Student: The target is a carboxymuconolactone decarboxylase family protein from Pseudomonadota: MTGSAPELAPPGGWRSTDVPRIVPLTLPQLGWPLRTLLVLAGQWGRKRTGTAVVPDVFLLLMRQRRLFWPWLRFASRLMPYGTLDRRDAELVILRVGWNCRCRYEWGQHVQIGLRAGLSAQDIARIAEGPDAPGWTPRRSALLQAADDLHRAREIAAATWQRLAEHYTSPQLIEIGMLIGHYEMLAGVLNSVGLPLETHTDAALAQTPGLGSRPGAAGDV

The starting nanobody is: QVQLQESGGGLVQAGGSLRLSCAASGSISSLDAVDWDRQAPGKQRELVATIYGSGVILYADSVKGRFTISRDNAKNTVYLQMNSLKPEDTAVYYCNADQWVTRIILVNYWGQGTQVTVSS

This is the structural model for those sequences.
């Protein structure tokens, strides 16, 4: 019997479909250059205990090859190569995933946020929102900007003024693009119904303060 | 490229301590996360502890306060200090690690496992 609390979820729950409407590419369906790279990355050295994977979002988006590579270059300039602190960028992305009720975006970015240096407590507080106690003015304003764009397609004047105390004009544009990009991505992911990969699902269930689904952890 | 080797398992009486080591063949500072998992006979594999490259540490509720994960970059080793051991801690303990090698490719490495047996 686990002692885990029920999984933390937004009001209305995570969006889902019965089955994914589009299935991500599989290893045989990849072009041989990428397939070869994955094999080499997973089998380098004598031991065969390493594996190489591409997160399912990339394998899904690769089905539209014409858009995938330009999209990856653009997305990389927002994260991880943006001008915002990596932790603040992840804070924004997590809030967008929460607002869009997109479990894939949330679950992946819980892991990426931890790697960037957000604590599990920070992540739980992102779910509470911009008014939760303990935020700096900068982070509260970033969360509010995500909420404003989600609800109204505009960062409100008061929120903009708060952001402008911390960010240059190019950075304010970048914040809007970051939020809008992840809103777009959440929309695609929710429409497809892309589930978290098994290992990411397990990792989410094991993150303190975020609860778990019955049977999600440890299925091998 | 990284290979992981666990050591330090064995038989111990309830209430005792063991320290597991996970030695990496490459630089451990390049790994994005290192986990200790365990699997008892007939049970699902469960996460015990994680240490991220950022320094963030997570523990399963069942071991919090009793186990401590740490790393030593100079020795390329991650440790799991297990205190106040209980018979329920009996399992094979696995070290595993993640590394982003490109923008879209994540590599996961697993060790072979080390047996921990806690007698009552």
């Amino acid at each position: 019997m686990t002692g885990s609390a029920p999984e933390l979820a937004p009001p209305g729950g995570w969006r889902s479909t019965d089955v994914p409407r589009i299935v991500p590419l599989t290893l045989p369906q990849l072009g041989w250059p990428l397939r070869t790279l994955l094999v080499l990355a997973g089998q380098w050295g004598r031991k065969r205990t390493g594996t190489a994977v591409v997160p399912d979002v990339f394998l899904l988006l690769m089905r539209q090859r014409r858009l995938f590579w330009p999209w990856l270059r653009f997305a990389s300039r927002l994260m991880p190569y943006g001008t915002l602190d990596r932790r603040d960028a992840e804070l924004v992305i997590l809030r967008v995933g929460w607002n869009c009720r997109c479990r894939y975006e949330w679950g992946q970015h819980v892991q990426i946020g931890l790697r960037a240096g957000l604590s599990a407590q920070d992540i739980a507080r992102i779910a509470e929102g911009p008014d939760a106690p303990g935020w700096t003015p900068r982070r509260s304003a970033l969360l509010q900007a995500a909420d404003d764009l989600h609800r109204a397609r505009e960062i409100a004047a008061a929120t903009w003024q708060r952001l402008a105390e911390h960010y240059t004009s190019p950075q304010l544009i970048e914040i809007g693009m970051l939020i809008g990009h992840y809103e777009m991505l959440a929309g695609v992911l929710n429409s497809v119904g892309l589930p978290l990969e098994t290992h990411t699902d397990a990792a989410l269930a094991q993150t303190p303060g975020l609860g778990s689904r019955p049977g999600a952890a440890g299925d091998v | 490229q990284v290979q992981l080797q666990e050591s330090g398992g064995g038989l111990v009486q309830a209430g005792g301590s063991l320290r597991l080591s996970c030695a990496a063949s490459g630089s451990i500072s390049s790994l994005d996360a290192v986990d200790w998992d365990r699997q008892a006979p007939g049970k699902q594999r469960e996460l015990v502890a994680t240490i991220y490259g950022s320094g963030v540490i997570l523990y399963a509720d069942s071991v919090k306060g009793r186990f401590t994960i740490s790393r030593d970059n100079a020795k390329n080793t991650v440790y799991l200090q297990m205190n106040s051991l209980k018979p329920e801690d009996t399992a094979v303990y696995y070290c595993n690690a993640d590394q982003w090698v490109t923008r879209i490719i994540l590599v996961n490495y697993w060790g072979q496992g080390t047996q921990v047996t806690v007698s009552s």

Every structure and outcome here is a model's prediction rather than an experimental finding.

Numbering sequentially along each chain, the binder's Tyr52 in CDR2 hydrogen-bonds to target Gln111 and rests against Leu114 and Arg115. What does Tyr52 to Leu do?

Tutor: That design is predicted to bind far worse. It cannot be placed reliably on the target, so its contacts are unknown. Leucine may lack the reach and shape this site needs.

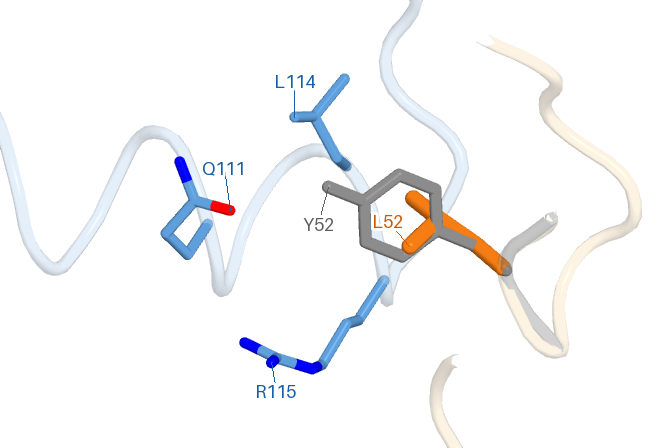
Tyr52 to Leu is overlaid on the earlier pose, with the old side chain gray, the new one orange, and target Gln111, Leu114 and Arg115 blue. These views use one predicted model apiece and draw its polar contacts as dashes; some don't hold up in repeat predictions, and the text doesn't count them.

Student: What about Tyr52 to Trp, beside those same three target residues?

Tutor: It too is predicted to bind far worse, with no dependable placement. An aromatic ring alone seems insufficient, so tyrosine's size or hydroxyl may matter. The starting nanobody remains the working design.

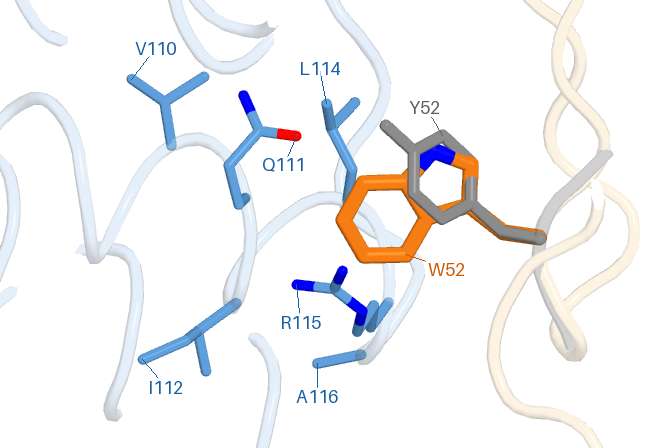
Tyr52 to Trp is overlaid on the earlier pose near target Gln111, Leu114 and Arg115.

Student: Binder Leu58 touches target Leu114, Thr207 and Pro208. In CDR3, Arg103 touches target Leu72 and Pro80 and hydrogen-bonds to Ser76 and the Met79 backbone. How does Leu58 to Ile with Arg103 to Pro fare?

Tutor: The pair is predicted to bind better and enters the working design. Ile58 keeps target Leu114 and Pro208, while Pro103 only grazes target Phe58. The contacts don't explain the gain. Proline might stiffen the loop, but neither substitution can be credited alone.

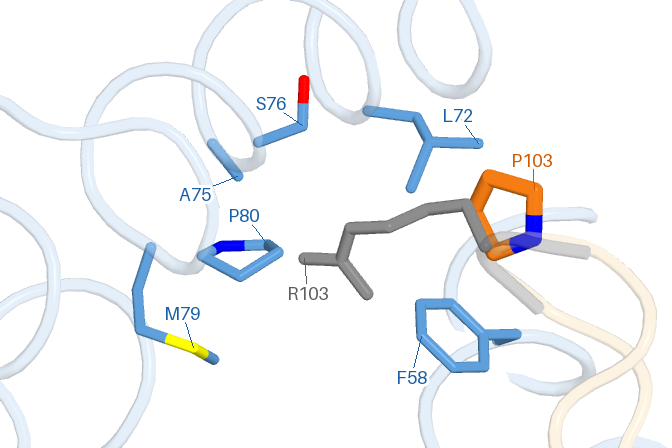
Arg103 to Pro is shown with target Phe58, Leu72, Ser76, Met79 and Pro80.

Student: Binder Ile104 lies against target Phe58 and Leu72. What happens with Ile104 to Val?

Tutor: Predicted binding is far worse. Valine touches both residues but probably fills this hydrophobic space less fully. Elsewhere, binder Tyr109 gains target Gly50, while the framework loses target Leu40 and Trp44.

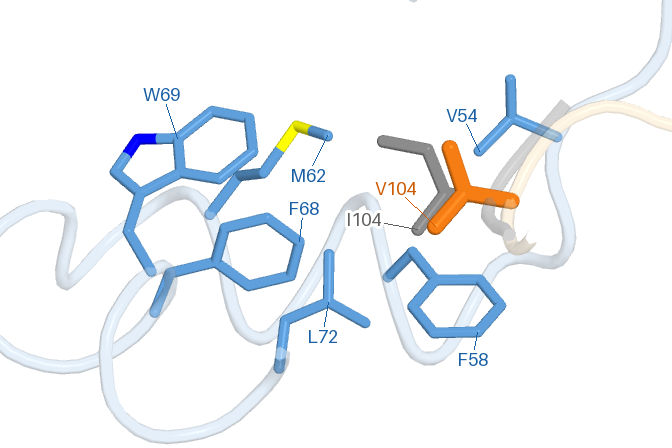
Ile104 to Val is shown among target Val54, Phe58, Met62, Trp69 and Leu72.

Student: Binder Ser54 hydrogen-bonds to the target backbone at Leu114 and Arg115, and Val107 in CDR3 touches target Ala41, Gly50 and Ala52. What of Ser54 to Thr with Val107 to Leu?

Tutor: This design is predicted to bind worse. Thr54 trades those hydrogen bonds for contact with target Ala116 and Gly117, and Leu107 keeps only target Ala52. The binder's first three residues also lose contacts. Either substitution could be responsible.

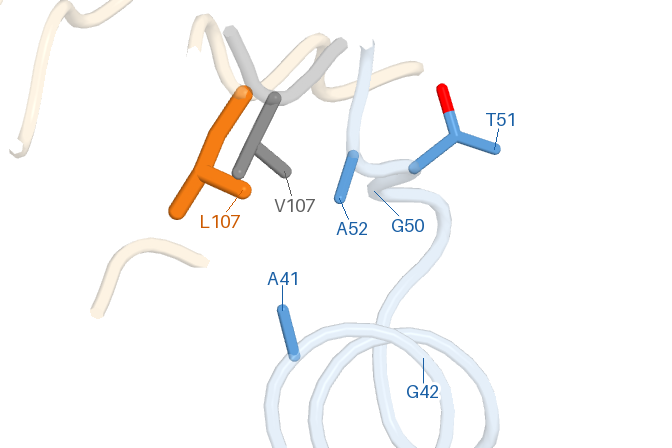
Val107 to Leu is shown beside target Ala41, Gly50 and Ala52.

Student: And Val107 to Ile alone, at that same patch?

Tutor: Again the prediction is worse binding. Isoleucine also keeps only target Ala52, and the same contacts at the binder's N-terminus disappear. An extra carbon may fit poorly so close to the target backbone.

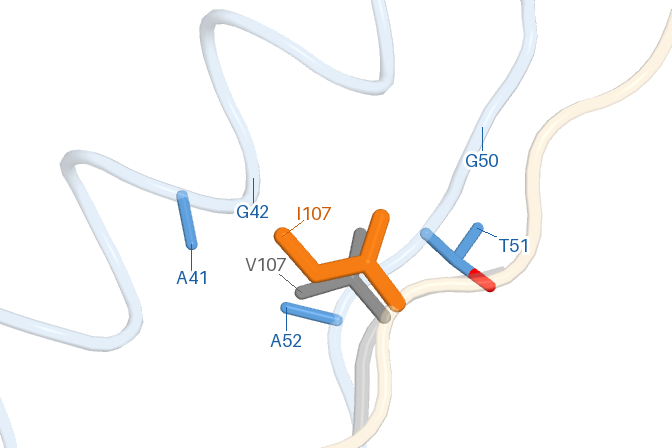
Val107 to Ile is shown beside target Ala41, Gly50 and Ala52.

Student: Binder Asn108 makes a backbone-to-backbone hydrogen bond with target Thr51. How does Asn108 to Arg do?

Tutor: It is predicted to bind better and joins the working design. The backbone bond stays, and arginine now touches and hydrogen-bonds to target His199. That added reach plausibly outweighs contacts lost elsewhere with target Leu40 and Gly50.

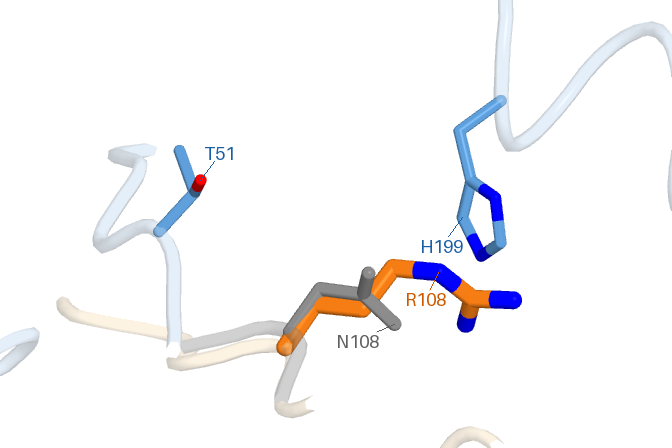
Asn108 to Arg is shown with target Thr51 and His199.

Student: Binder Tyr52 still meets target Gln111, Leu114 and Arg115. What does Tyr52 to Trp do in this background?

Tutor: It is once more predicted to bind far worse, and its placement is uncertain. The gains elsewhere apparently cannot make up for the bulkier ring.

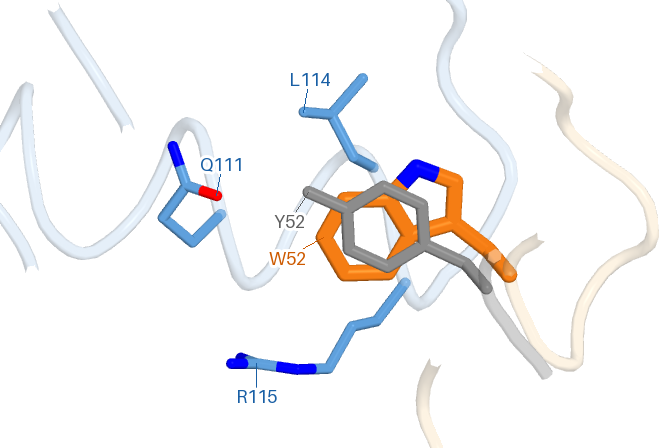
Tyr52 to Trp is shown with target Gln111, Leu114 and Arg115.

Student: Binder Val107 now touches target Ala41 and Ala52. What about Val107 to Ala?

Tutor: Worse binding is predicted. Alanine only brushes target Thr51 and Ala52. Since isoleucine also does worse, valine's intermediate size seems to suit this spot.

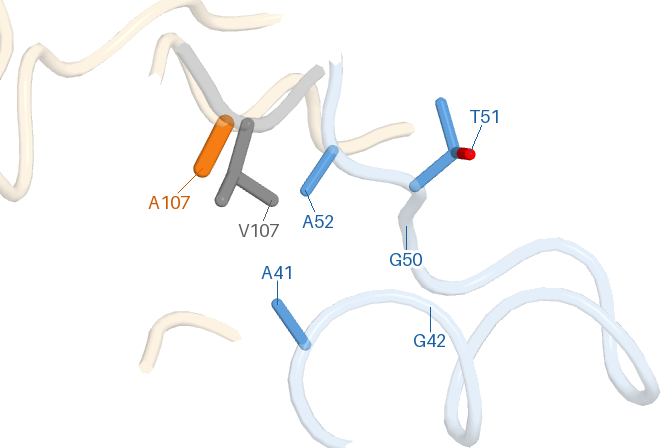
Val107 to Ala is shown near target Ala41, Thr51 and Ala52.

Student: Asp32 in CDR1 touches target Arg115, while binder Leu106 touches target Val53 and pairs with its backbone. What follows from Asp32 to Tyr with Leu106 to Ile?

Tutor: Together they are predicted to bind worse. Tyr32 still meets target Arg115, and Ile106 keeps the backbone bond but leans on target Pro55 instead. Removing a negative charge near arginine could hurt, as could the shifted packing.

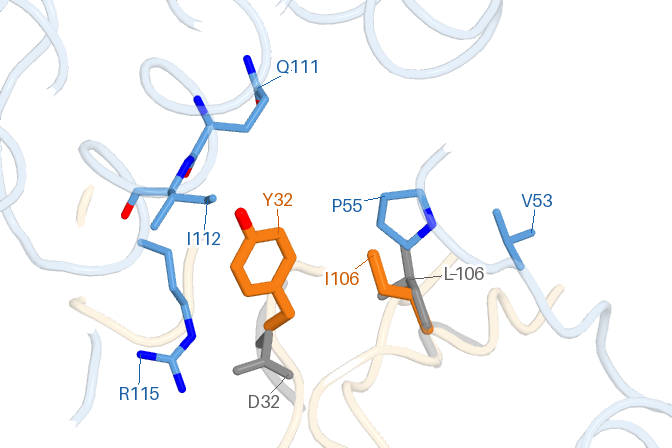
Leu106 to Ile and Asp32 to Tyr are shown with target Val53, Pro55 and Arg115.

Student: Val56 in CDR2 sits against target Gly117. How does Val56 to Phe fare?

Tutor: It is predicted to bind far worse. The ring meets target Leu114 and Ala120 instead, perhaps because it is too large to settle against the glycine's loop.

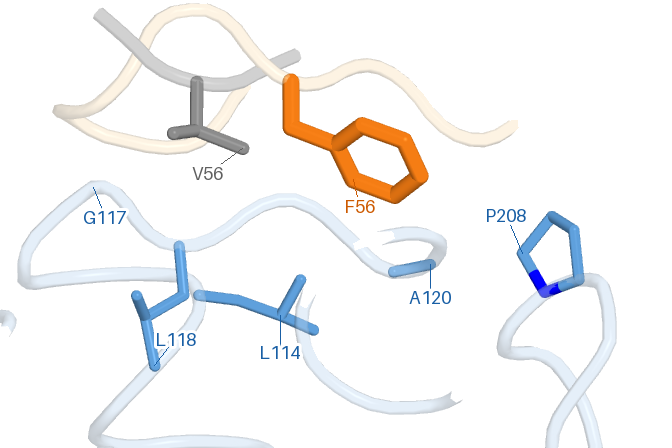
Val56 to Phe is shown near target Leu114, Gly117 and Ala120.

Student: With binder Val56 on target Gly117, and binder Arg108 bonded to target Thr51 and His199, what does Val56 to Ser with Arg108 to Tyr do?

Tutor: Predicted binding is about the same, so the working design stays. Ser56 skims target Leu114, Gly117 and Leu118, and binder Ser54 loses its bond to Leu114. Tyr108 keeps the backbone bond and lies against target Thr51, Val53 and His199, without hydrogen-bonding to the histidine. The substitutions may each be neutral or may offset one another.

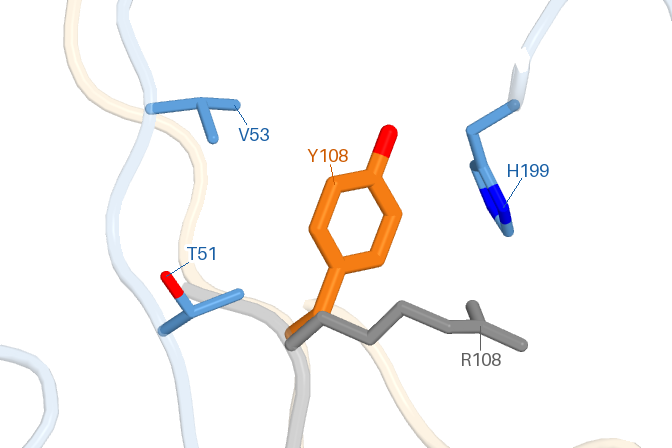
Arg108 to Tyr is shown with target Thr51, Val53 and His199.

Student: What about Leu106 to Lys, where the binder's leucine touches and pairs with target Val53?

Tutor: That design is predicted to bind worse. Lysine keeps both interactions, but target Arg115 switches its salt bridge from binder Asp98 to Asp32. The added positive charge may disturb that arrangement.

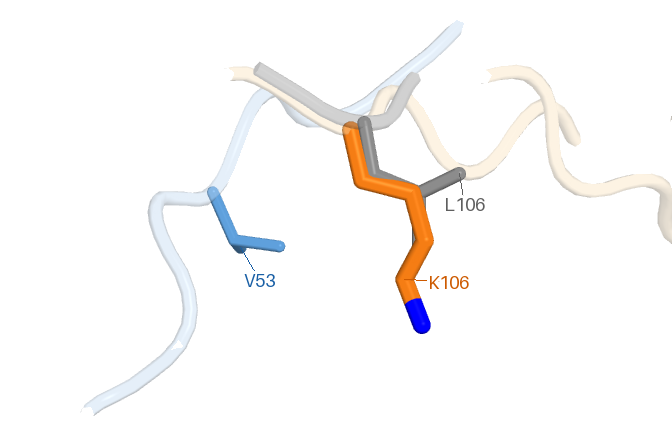
Leu106 to Lys is shown beside target Val53.

Student: Returning to binder Ile104, against target Phe58 and Leu72, what does Ile104 to Trp do?

Tutor: It is predicted to bind better and is carried forward. Tryptophan keeps both contacts and adds target Leu34, Val54, Met62 and Trp69. Binder Pro103 gains target Ser76 and Pro80, though binder Ile105 loses target Leu37. Taken with the valine result, this suggests a roomy hydrophobic pocket that rewards filling.

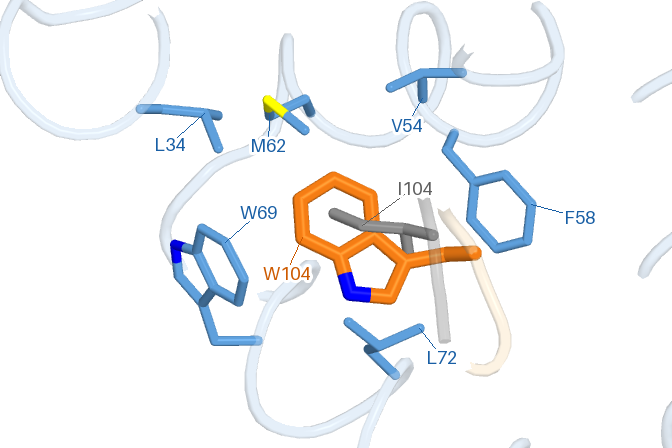
Ile104 to Trp is shown among target Leu34, Val54, Phe58, Met62, Trp69 and Leu72.

Student: Binder Asp32 still touches target Arg115, and binder Leu106 pairs with the backbone of target Val53. What about Asp32 to Asn with Leu106 to Arg?

Tutor: The prediction is far worse binding. Both contacts persist, but Arg106 brings a positive charge close to target Arg115 just as Asn32 removes a negative one. Repulsion is a likely cause, although the two effects cannot be separated.

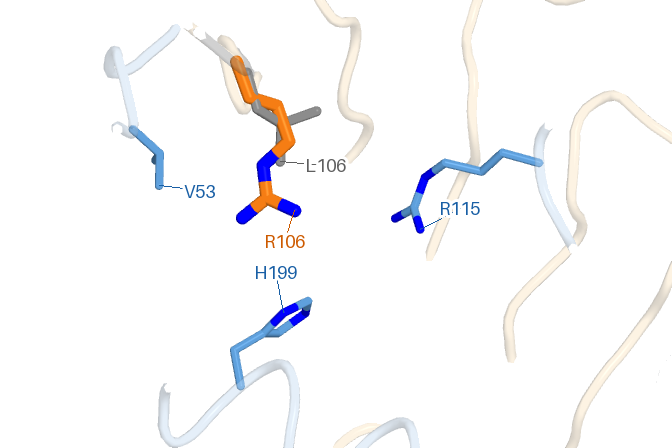
Leu106 to Arg is shown with target Val53, Arg115 and His199.

Student: Which design is best overall?

Tutor: The one combining Leu58 to Ile, Arg103 to Pro, Ile104 to Trp and Asn108 to Arg. It has a confidently modelled interface and is predicted to bind far better than the start: QVQLQESGGGLVQAGGSLRLSCAASGSISSLDAVDWDRQAPGKQRELVATIYGSGVIIYADSVKGRFTISRDNAKNTVYLQMNSLKPEDTAVYYCNADQWVTPWILVRYWGQGTQVTVSS

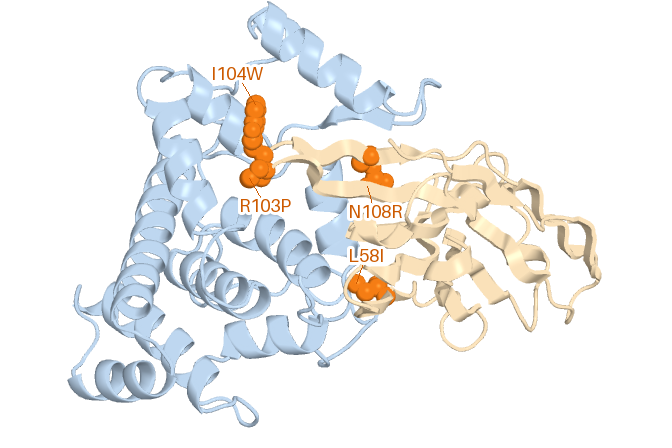
The final complex shows the target in pale blue, the binder in pale orange and the substituted side chains as orange spheres.

Student: What does this target want from a binder?

Tutor: In CDR3, the predictions favor a large aromatic at 104 for the pocket around target Phe58, valine at 107, and a long side chain at 108 that reaches target His199. Binder positions 106 and 108 pair their backbones with the target strand at Val53 and Thr51. In CDR2 they favor tyrosine at 52 and a compact residue at 56, while Ile58 and Pro103 are supported only together.

Around target Arg115, they favor keeping the binder's acidic Asp32 and Asp98 and avoiding positive charge at 106. They also disfavor shrinking 104, resizing 107, or putting leucine or tryptophan at 52.